Q: The target is a DUF2442 domain-containing protein from Pseudomonadota: MEGTEFMKTPQFTLTSVTPTLRASLLLAFADCEKFEVNLVDVITKLRSLKPLKEQALFMKARMGEFNDTVVWDDEGALELAADNLRAMGIEQAGGISHEFIIRWMYENELNLETAAIALGMSRRMVAYYRSGAKAVPRTVALACLGWRAVKLGRIDDQFALAA

The starting nanobody, numbered sequentially along its chain, is: QVQLQESGGGLVQAGGSLRLSCAASGSISNIYSMGWYRQAPGKQRELVAAIRRDGYAVYANSVKGRFTISRDNAANTVYLQMNSLKPEDTAVYYCNVILREEGGLILAYWGQGTQVTVSS

The two are predicted to dock like this:
């Protein structure tokens, strides 16, 4: 049983949610960052979100009970997590999100320790990128991709960095 | 594909206590939060308390200080300890479980409800 004390994640805590007539959300987070997230593709692809094609319903967007989701209904059928919404906003703006780090670690069976070794950085810095607490630099994303390419034998590992 | 087993409701005199339980089973590999809602006749369903996997809990103002939510993550079970019950707490109490699916989709599952009746 976990206690009532928990980690605070301002980067995934919403302070406001404003829907637009273009099926997008204007999101503000407790770390003072703001994003616009277009949801047209997600609504089209996910069958359970199909009701959000109705503009009147989409415009009912609000924050969930823990300020870490956006919700459109009272029954919990239309709700999206703020951390994924933030990742979508980052990626739609051309950036690299925490979801890239999460996926890279999962697909390569890496934990914080082995990912830190793979990238030549501290375990703490990998944790910051994976948690969304710090923006993922282009150099880190390239390191993840380069490590994978070496691991798969697509390029020569001149310095034995993927060993 | 989620099954919720509620128990613990009933009739109690004002000032008394009840403890509600709700056990989740089935396709429940990633429960995000668990909670209790209530609905009195002619009223909208309202949040009573909810608790995340990390233990962070929220309460309706009307029950704060009297009700305590807790969860056993290993058993996928949520509890609501209701103390100092008042007639206005009379309602059907619904357990809900919030699952997080891939891509950030949040799905809610609801129990059938258990009647709590507080006599004056």
């Amino acid at each position: 049983m976990e206690g009532t004390e928990f980690m605070k994640t301002p980067q995934f805590t919403l302070t406001s949610v404003t829907p637009t007539l273009r099926a997008s959300l204007l999101l503000a987070f407790a770390d003072c960052e703001k994003f616009e997230v277009n949801l047209v593709d997600v609504i089209t692809k996910l069958r359970s979100l199909k009701p959000l094609k109705e503009q009147a319903l989409f415009m009912k967007a609000r924050m969930g009970e823990f300020n870490d989701t956006v919700v459109w209904d009272d029954e919990g059928a239309l709700e999206l997590a703020a951390d994924n919404l933030r990742a979508m906003g980052i990626e739609q703006a051309g950036g690299i999100s925490h979801e890239f780090i999460i996926r890279w670690m999962y697909e390569n069976e890496l934990n914080l320790e082995t990912a830190a070794i793979a990238l030549g950085m501290s375990r703490r810095m990998v944790a910051y990128y994976r948690s969304g607490a710090k923006a993922v630099p282009r150099t880190v994303a390239l390191a993840c991709l380069g490590w994978r390419a070496v691991k798969l034998g697509r390029i020569d590992d001149q310095f034995a960095l993927a060993a | 594909q989620v099954q919720l087993q509620e128990s613990g409701g009933g009739l109690v005199q004002a000032g008394g206590s009840l403890r509600l339980s709700c056990a989740a089973s089935g396709s429940i590999s990633n429960i995000y939060s668990m909670g209790w809602y209530r609905q009195a006749p002619g009223k909208q369903r309202e949040l009573v308390a909810a608790i995340r996997r990390d233990g962070y809990a929220v309460y309706a103002n009307s029950v704060k200080g009297r009700f305590t939510i807790s969860r056993d993550n290993a058993a996928n079970t949520v509890y609501l300890q209701m103390n100092s019950l008042k007639p206005e707490d009379t309602a059907v109490y619904y357990c809900n479980v919030i699952l997080r699916e891939e891509g950030g989709l949040i799905l809610a599952y609801w129990g059938q409800g258990t009647q709590v009746t507080v006599s004056s």

A: Every structure and binding outcome discussed here is computed rather than measured.

Q: What do the nanobody substitutions Ile51Met in CDR2 and Ala108Val in CDR3 do?

A: Predicted binding is much weaker, so the starting design remains the template. Ile51 only grazes target Phe66, while Ala108 rests against target Gly76, their backbones hydrogen-bonded. The variant cannot be placed reliably. Branched valine may crowd that close approach, though either substitution could be responsible.

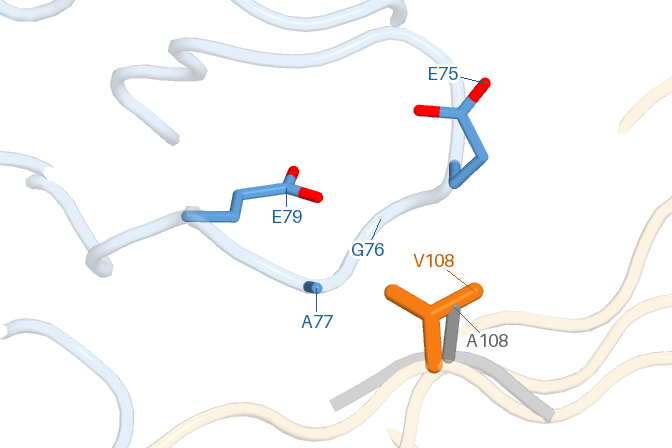
Ala108Val is overlaid on the template's pose near target Gly76 and Ala77, with the old side chain gray, the new one orange and target residues blue. Each close-up shows one of several predicted models, with close polar atoms joined by dashes; the description keeps to bonds found in a majority of the models.

Q: What about Asp54Gly in CDR2 with Gly104Ile in CDR3?

A: This pair comes out far behind in the prediction. Asp54 has no stable contact, but Gly104 makes a backbone hydrogen bond with target Ala81. No dependable binding mode emerges, perhaps because that pairing needs glycine's small size or flexibility.

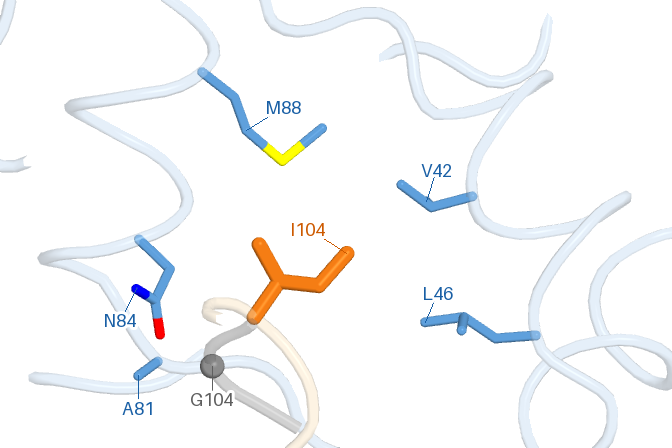
Gly104Ile is shown with target Leu46, Ala81 and Asn84.

Q: And Leu105Ser with Leu107Ser, both in CDR3?

A: They are predicted to impair binding severely. Leu105 lies against target Leu49 and Leu80, and Leu107 brushes target Gly76. The variant's position is uncertain, but small, polar serine is probably a poor partner for the target's leucine patch.

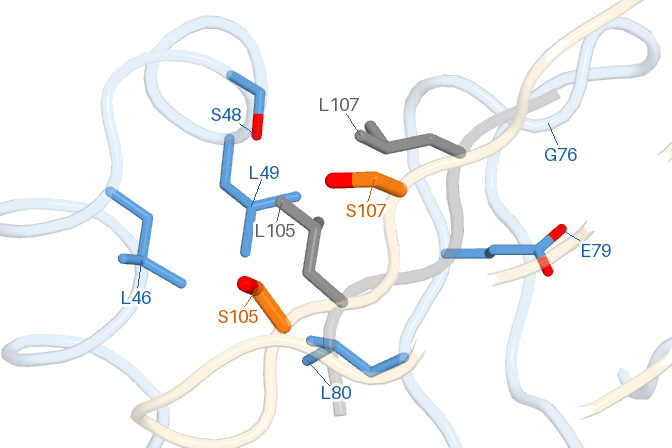
Leu105Ser and Leu107Ser appear beside target Leu49, Gly76 and Leu80.

Q: How do Ser33Asp in CDR1 and Arg52Tyr in CDR2 fare?

A: Predicted binding is far weaker. Both original residues touch target Phe66, and Arg52 forms a salt bridge with target Asp68. The new contacts are unclear, but removing a positive charge and adding a negative one plausibly works against this acidic surface.

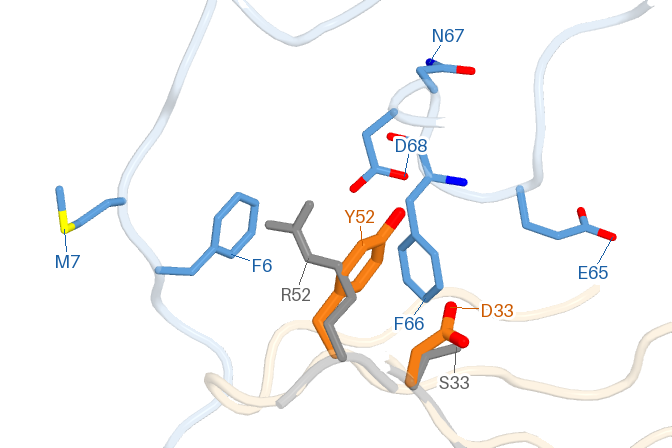
Ser33Asp and Arg52Tyr are overlaid on the template's pose near target Phe66 and Asp68.

Q: What happens with Arg52Ser and Asp54Arg in CDR2?

A: The variant falls far behind in the prediction, with no reliable placement. Serine cannot reproduce Arg52's salt bridge to target Asp68 and offers target Phe66 little surface. An arginine at 54, previously without a steady contact, apparently does not compensate.

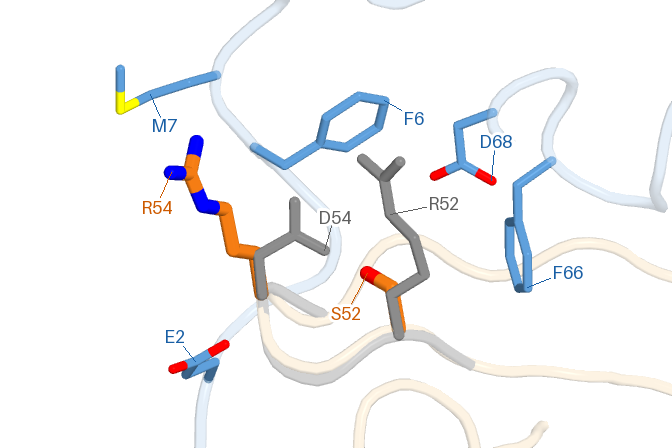
Arg52Ser and Asp54Arg are superimposed on the template's pose near target Phe6, Phe66 and Asp68.

Q: What about Tyr32Ala in CDR1 with Val58Lys in CDR2?

A: Predicted binding weakens sharply. Tyr32 touches and hydrogen-bonds to target Asp68, while Val58 meets target Phe66. The complex becomes uncertain, which could reflect the missing ring, a charge beside the target's phenylalanine, or both.

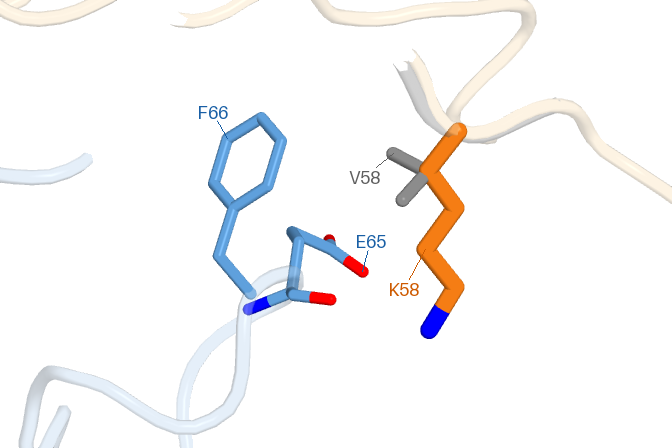
Val58Lys is overlaid on the template's pose beside target Glu65 and Phe66.

Q: And Tyr32Lys with Asp54Glu?

A: These are also predicted to impair binding greatly, leaving no trustworthy arrangement. Asp54Glu is a mild substitution at a position without stable contacts, so suspicion falls on losing Tyr32's fit against target Asp68. An opposite charge alone may not replace a ring.

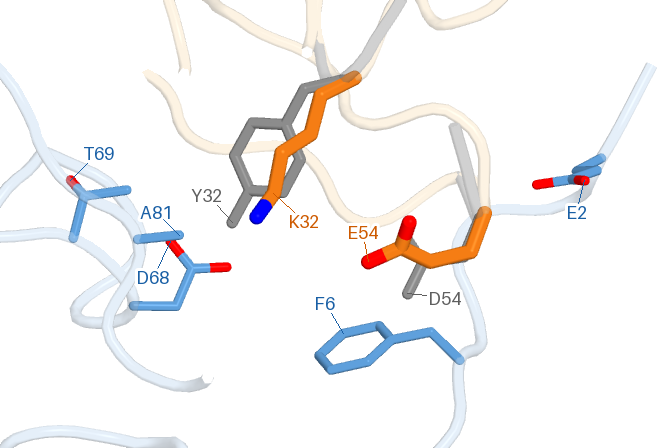
Tyr32Lys and Asp54Glu are laid onto the template's pose near target Phe6, Asp68 and Thr69.

Q: How does the round with Arg53Glu in CDR2 and Gly104Arg go?

A: It comes out far behind in the prediction. Arg53 has no consistent partner, whereas Gly104 pairs with the backbone of target Ala81. The variant's contacts are unresolved, though bulk at 104 may again interfere, and the added acid may contribute.

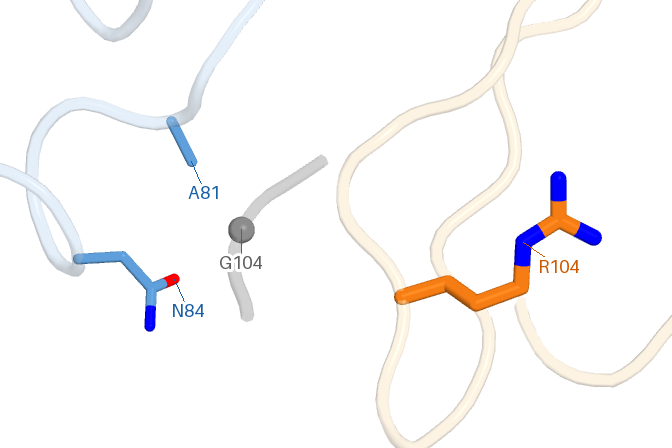
Gly104Arg is overlaid on the template's pose beside target Ala81 and Asn84.

Q: What do Tyr32Gln and Ala108Val do together?

A: Predicted binding is much weaker, with no convincing placement. Glutamine removes the ring beside target Asp68, and valine enlarges the residue against target Gly76. Both rounds with Ala108Val suggest limited room there, but neither isolates it.

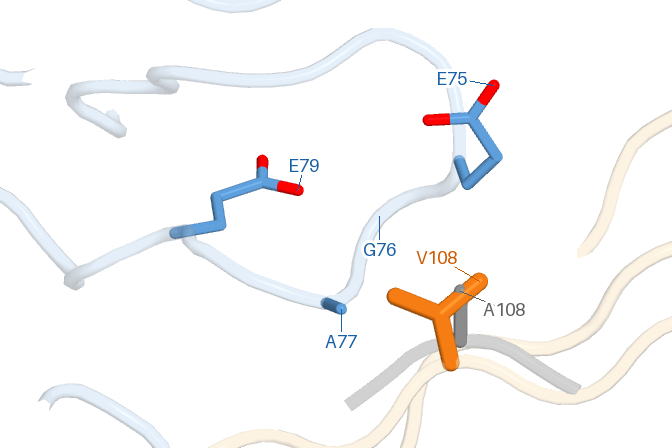
Ala108Val is superimposed on the template's pose near target Glu75, Gly76 and Ala77.

Q: What about Tyr32Phe with Val58Ile?

A: Predicted binding is weaker, and the starting design is still the template. Phenylalanine lacks the hydroxyl for Tyr32's hydrogen bond to target Asp68, and isoleucine adds bulk beside target Phe66. With the variant's placement uncertain, the contacts do not settle the cause.

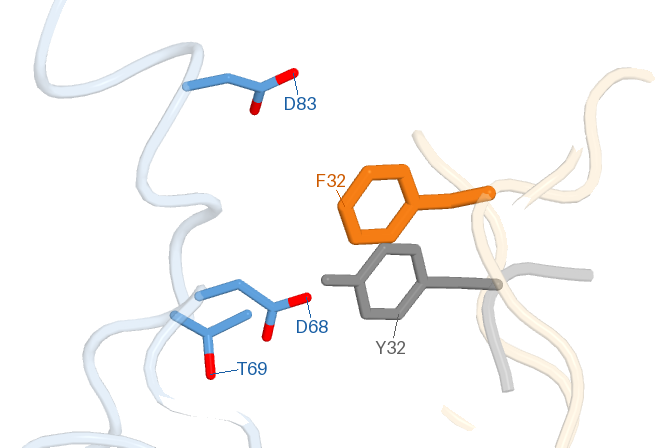
Tyr32Phe is shown with target Asp68, Thr69 and Asp83.

Q: And Val58Ile with Ile106Leu in CDR3?

A: Predicted binding is much stronger, and both substitutions enter the template. Ile58 keeps the contact with target Phe66 and also reaches target Glu65. Leu106 retains target Thr69, Glu79 and Ala81, including the backbone hydrogen bond to Glu79, but leaves target Leu80.

Elsewhere, binder Leu105 gains target Ser48 and binder Leu107 gains target Ala77, while binder Tyr32 and Ser33 lose some packing. Reshaping these hydrophobic side chains may let the loops sit better, although neither substitution can take sole credit.

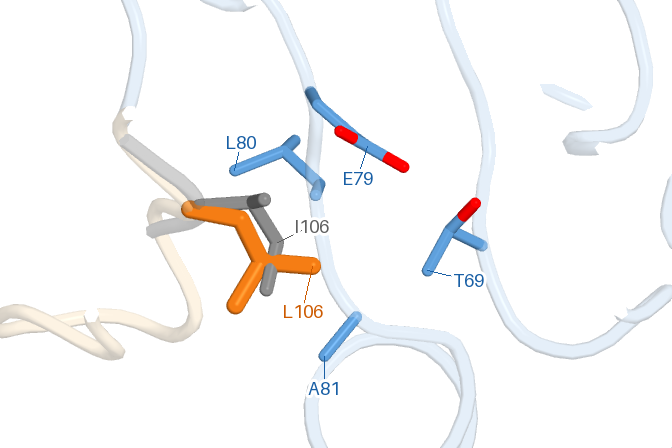
Ile106Leu appears among target Thr69, Glu79, Leu80 and Ala81.

Q: On that template, what do Arg52Met and Gly104His do?

A: They are predicted to impair binding severely, and no reliable complex results. Methionine cannot keep the salt bridge to target Asp68, and histidine adds a ring where glycine pairs with target Ala81. Either could explain the loss.

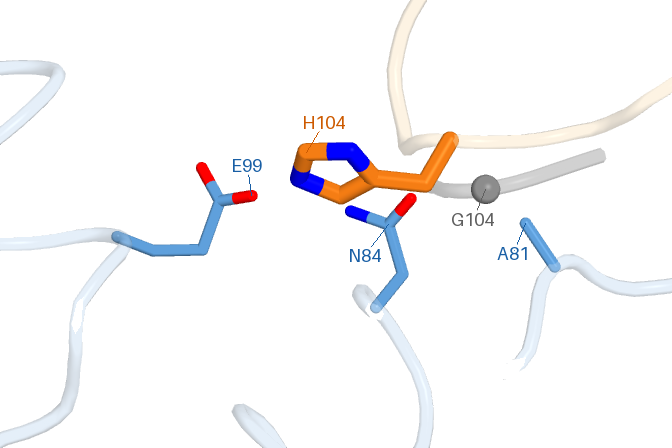
Gly104His is overlaid on the template's pose near target Ala81 and Asn84.

Q: How about Tyr56Arg and Ala57Thr in CDR2?

A: This pair comes out ahead in the prediction and joins the template. Tyr56 lies against target Phe6 and Phe66, whereas Arg56 forms a salt bridge with target Asp68. Position 57 only skims target Phe66 either way. Binder Glu102 gains target Leu46, while binder Tyr32 loses target Thr69 and binder Leu105 loses target Leu80. The new charge pairing is a plausible cause, though it is not tested alone.

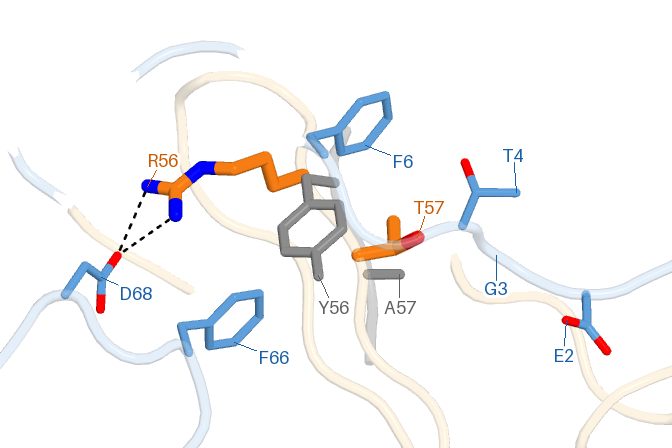
Tyr56Arg and Ala57Thr are shown with target Phe6, Phe66 and Asp68.

Q: What follows from Ala50Asp and Tyr59Asn, also in CDR2?

A: Predicted binding is far weaker. Ala50 touches target Phe66, but Asp50 loses that contact, and position 59 has no steady partner before or after. Binder Leu47 and Ile58 also lose target Glu65, and binder Leu107 loses target Ala77. A carboxylate probably sits poorly against the aromatic ring.

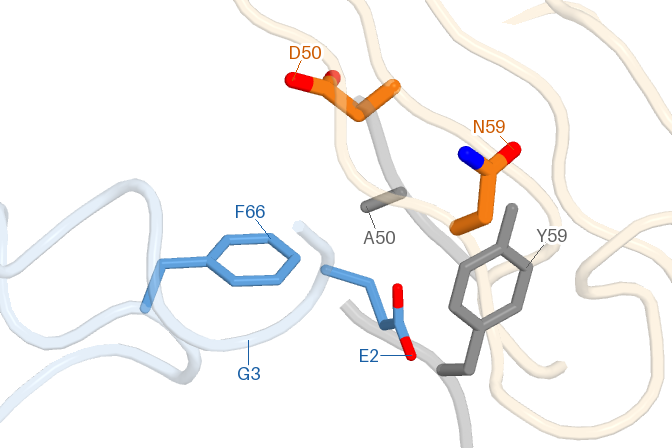
Ala50Asp and Tyr59Asn appear with target Glu2, Gly3 and Phe66.

Q: And Arg100Glu with Glu102Met in CDR3?

A: The prediction puts them far behind. Arg100 forms a salt bridge with target Asp83 and a hydrogen bond with target Asn84. Glu100 keeps the hydrogen bond but brings a negative charge near that aspartate, probably causing repulsion. Met102 loses Glu102's contact with target Leu46, and binder Ala108 loses its backbone bond to target Gly76. New contacts, including a salt bridge from binder Arg53 to target Asp83, apparently cannot compensate.

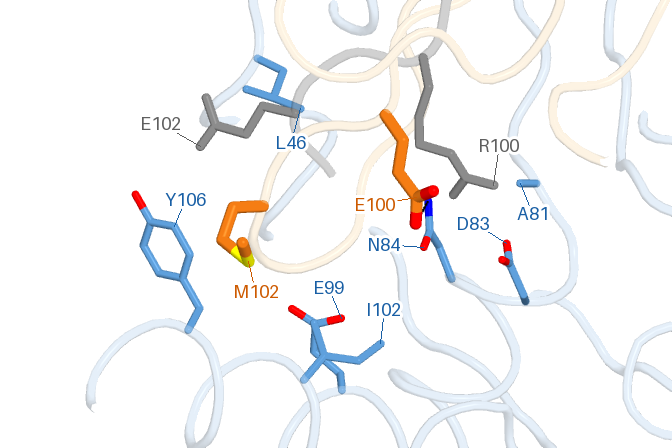
Arg100Glu and Glu102Met are shown with target Leu46, Asp83 and Asn84.

Q: What about Arg100Tyr with Leu106Thr?

A: Predicted binding drops steeply, and the variant has no dependable placement. Tyrosine gives up the salt bridge to target Asp83, while threonine offers less hydrophobic surface to target Thr69, Glu79 and Ala81. Both losses may matter.

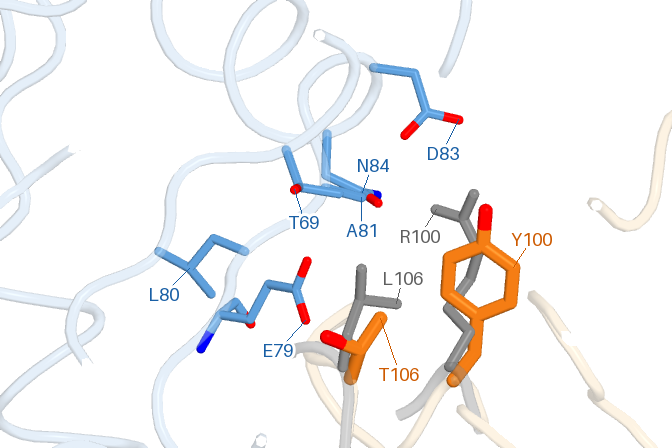
Arg100Tyr and Leu106Thr are laid onto the template's pose near target Thr69, Glu79, Ala81 and Asp83.

Q: How do Tyr32Phe in CDR1 and Gly103Leu in CDR3 fare?

A: They are predicted to improve binding, and both are kept. Phe32 trades the hydrogen bond to target Asp68 for packing against target Thr69. Gly103 only brushes the target, whereas Leu103 rests on target Leu46. Binder Leu105 gains target Leu46 and Leu80, and binder Arg56 gains target Phe66, though binder Leu47 and Lys64 lose contacts.

Better coverage of the leucine patch may explain the gain. Tyr32Phe also belongs to an earlier losing pair, so its own effect is unclear.

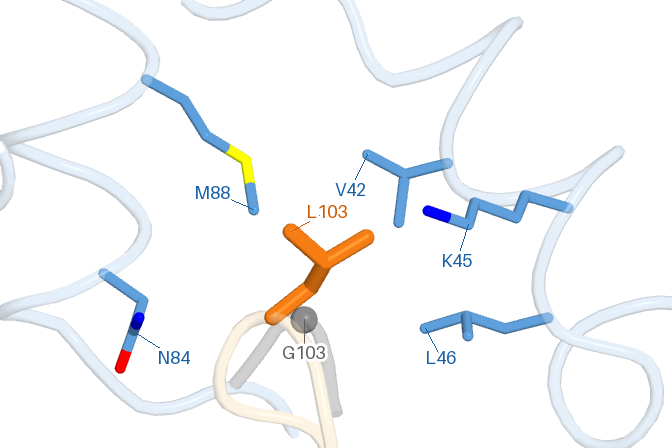
Gly103Leu is shown with target Val42, Lys45, Leu46, Asn84 and Met88.

Q: Which design leads overall?

A: The one carrying Tyr32Phe, Tyr56Arg, Ala57Thr, Val58Ile, Gly103Leu and Ile106Leu, with a confidently modelled interface and much stronger predicted binding than the start. Its sequence is: QVQLQESGGGLVQAGGSLRLSCAASGSISNIFSMGWYRQAPGKQRELVAAIRRDGRTIYANSVKGRFTISRDNAANTVYLQMNSLKPEDTAVYYCNVILREELGLLLAYWGQGTQVTVSS

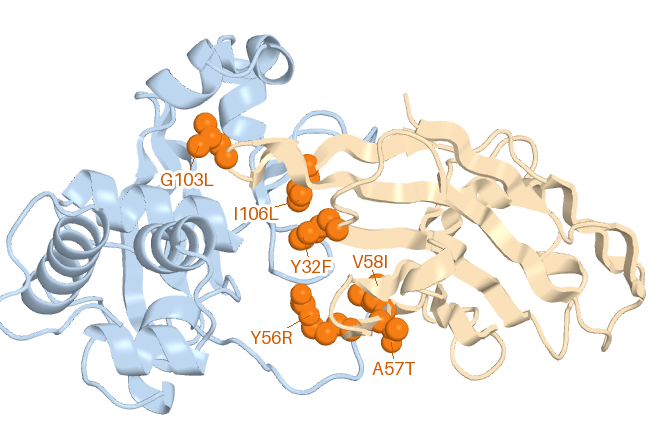
The whole final complex shows the target in pale blue and the binder in pale orange, with side chains that differ from the start as orange spheres.

Q: What does this target want from a binder?

A: The predictions favor arginines facing its acids: binder Arg52 and Arg56 at target Asp68, binder Arg100 at target Asp83, and framework Arg45 at target Glu75. They also favor nonpolar packing, with binder Ala50 and Ile58 around target Phe66, binder Leu103 and Leu105 on the patch of target Leu46, Leu49 and Leu80, and binder Leu106 and an aromatic residue at 32 against target Thr69.

CDR3 is held by backbone hydrogen bonds from binder Gly104, Leu106 and Ala108 to target Ala81, Glu79 and Gly76, respectively. On the binder, the predictions argue against extra bulk at 104 or 108, acids at 33, 50 or 100, losing the arginines at 52 or 100, and polar replacements at 58, 105 or 106. Because the substitutions all come in pairs, each single-position preference remains an inference.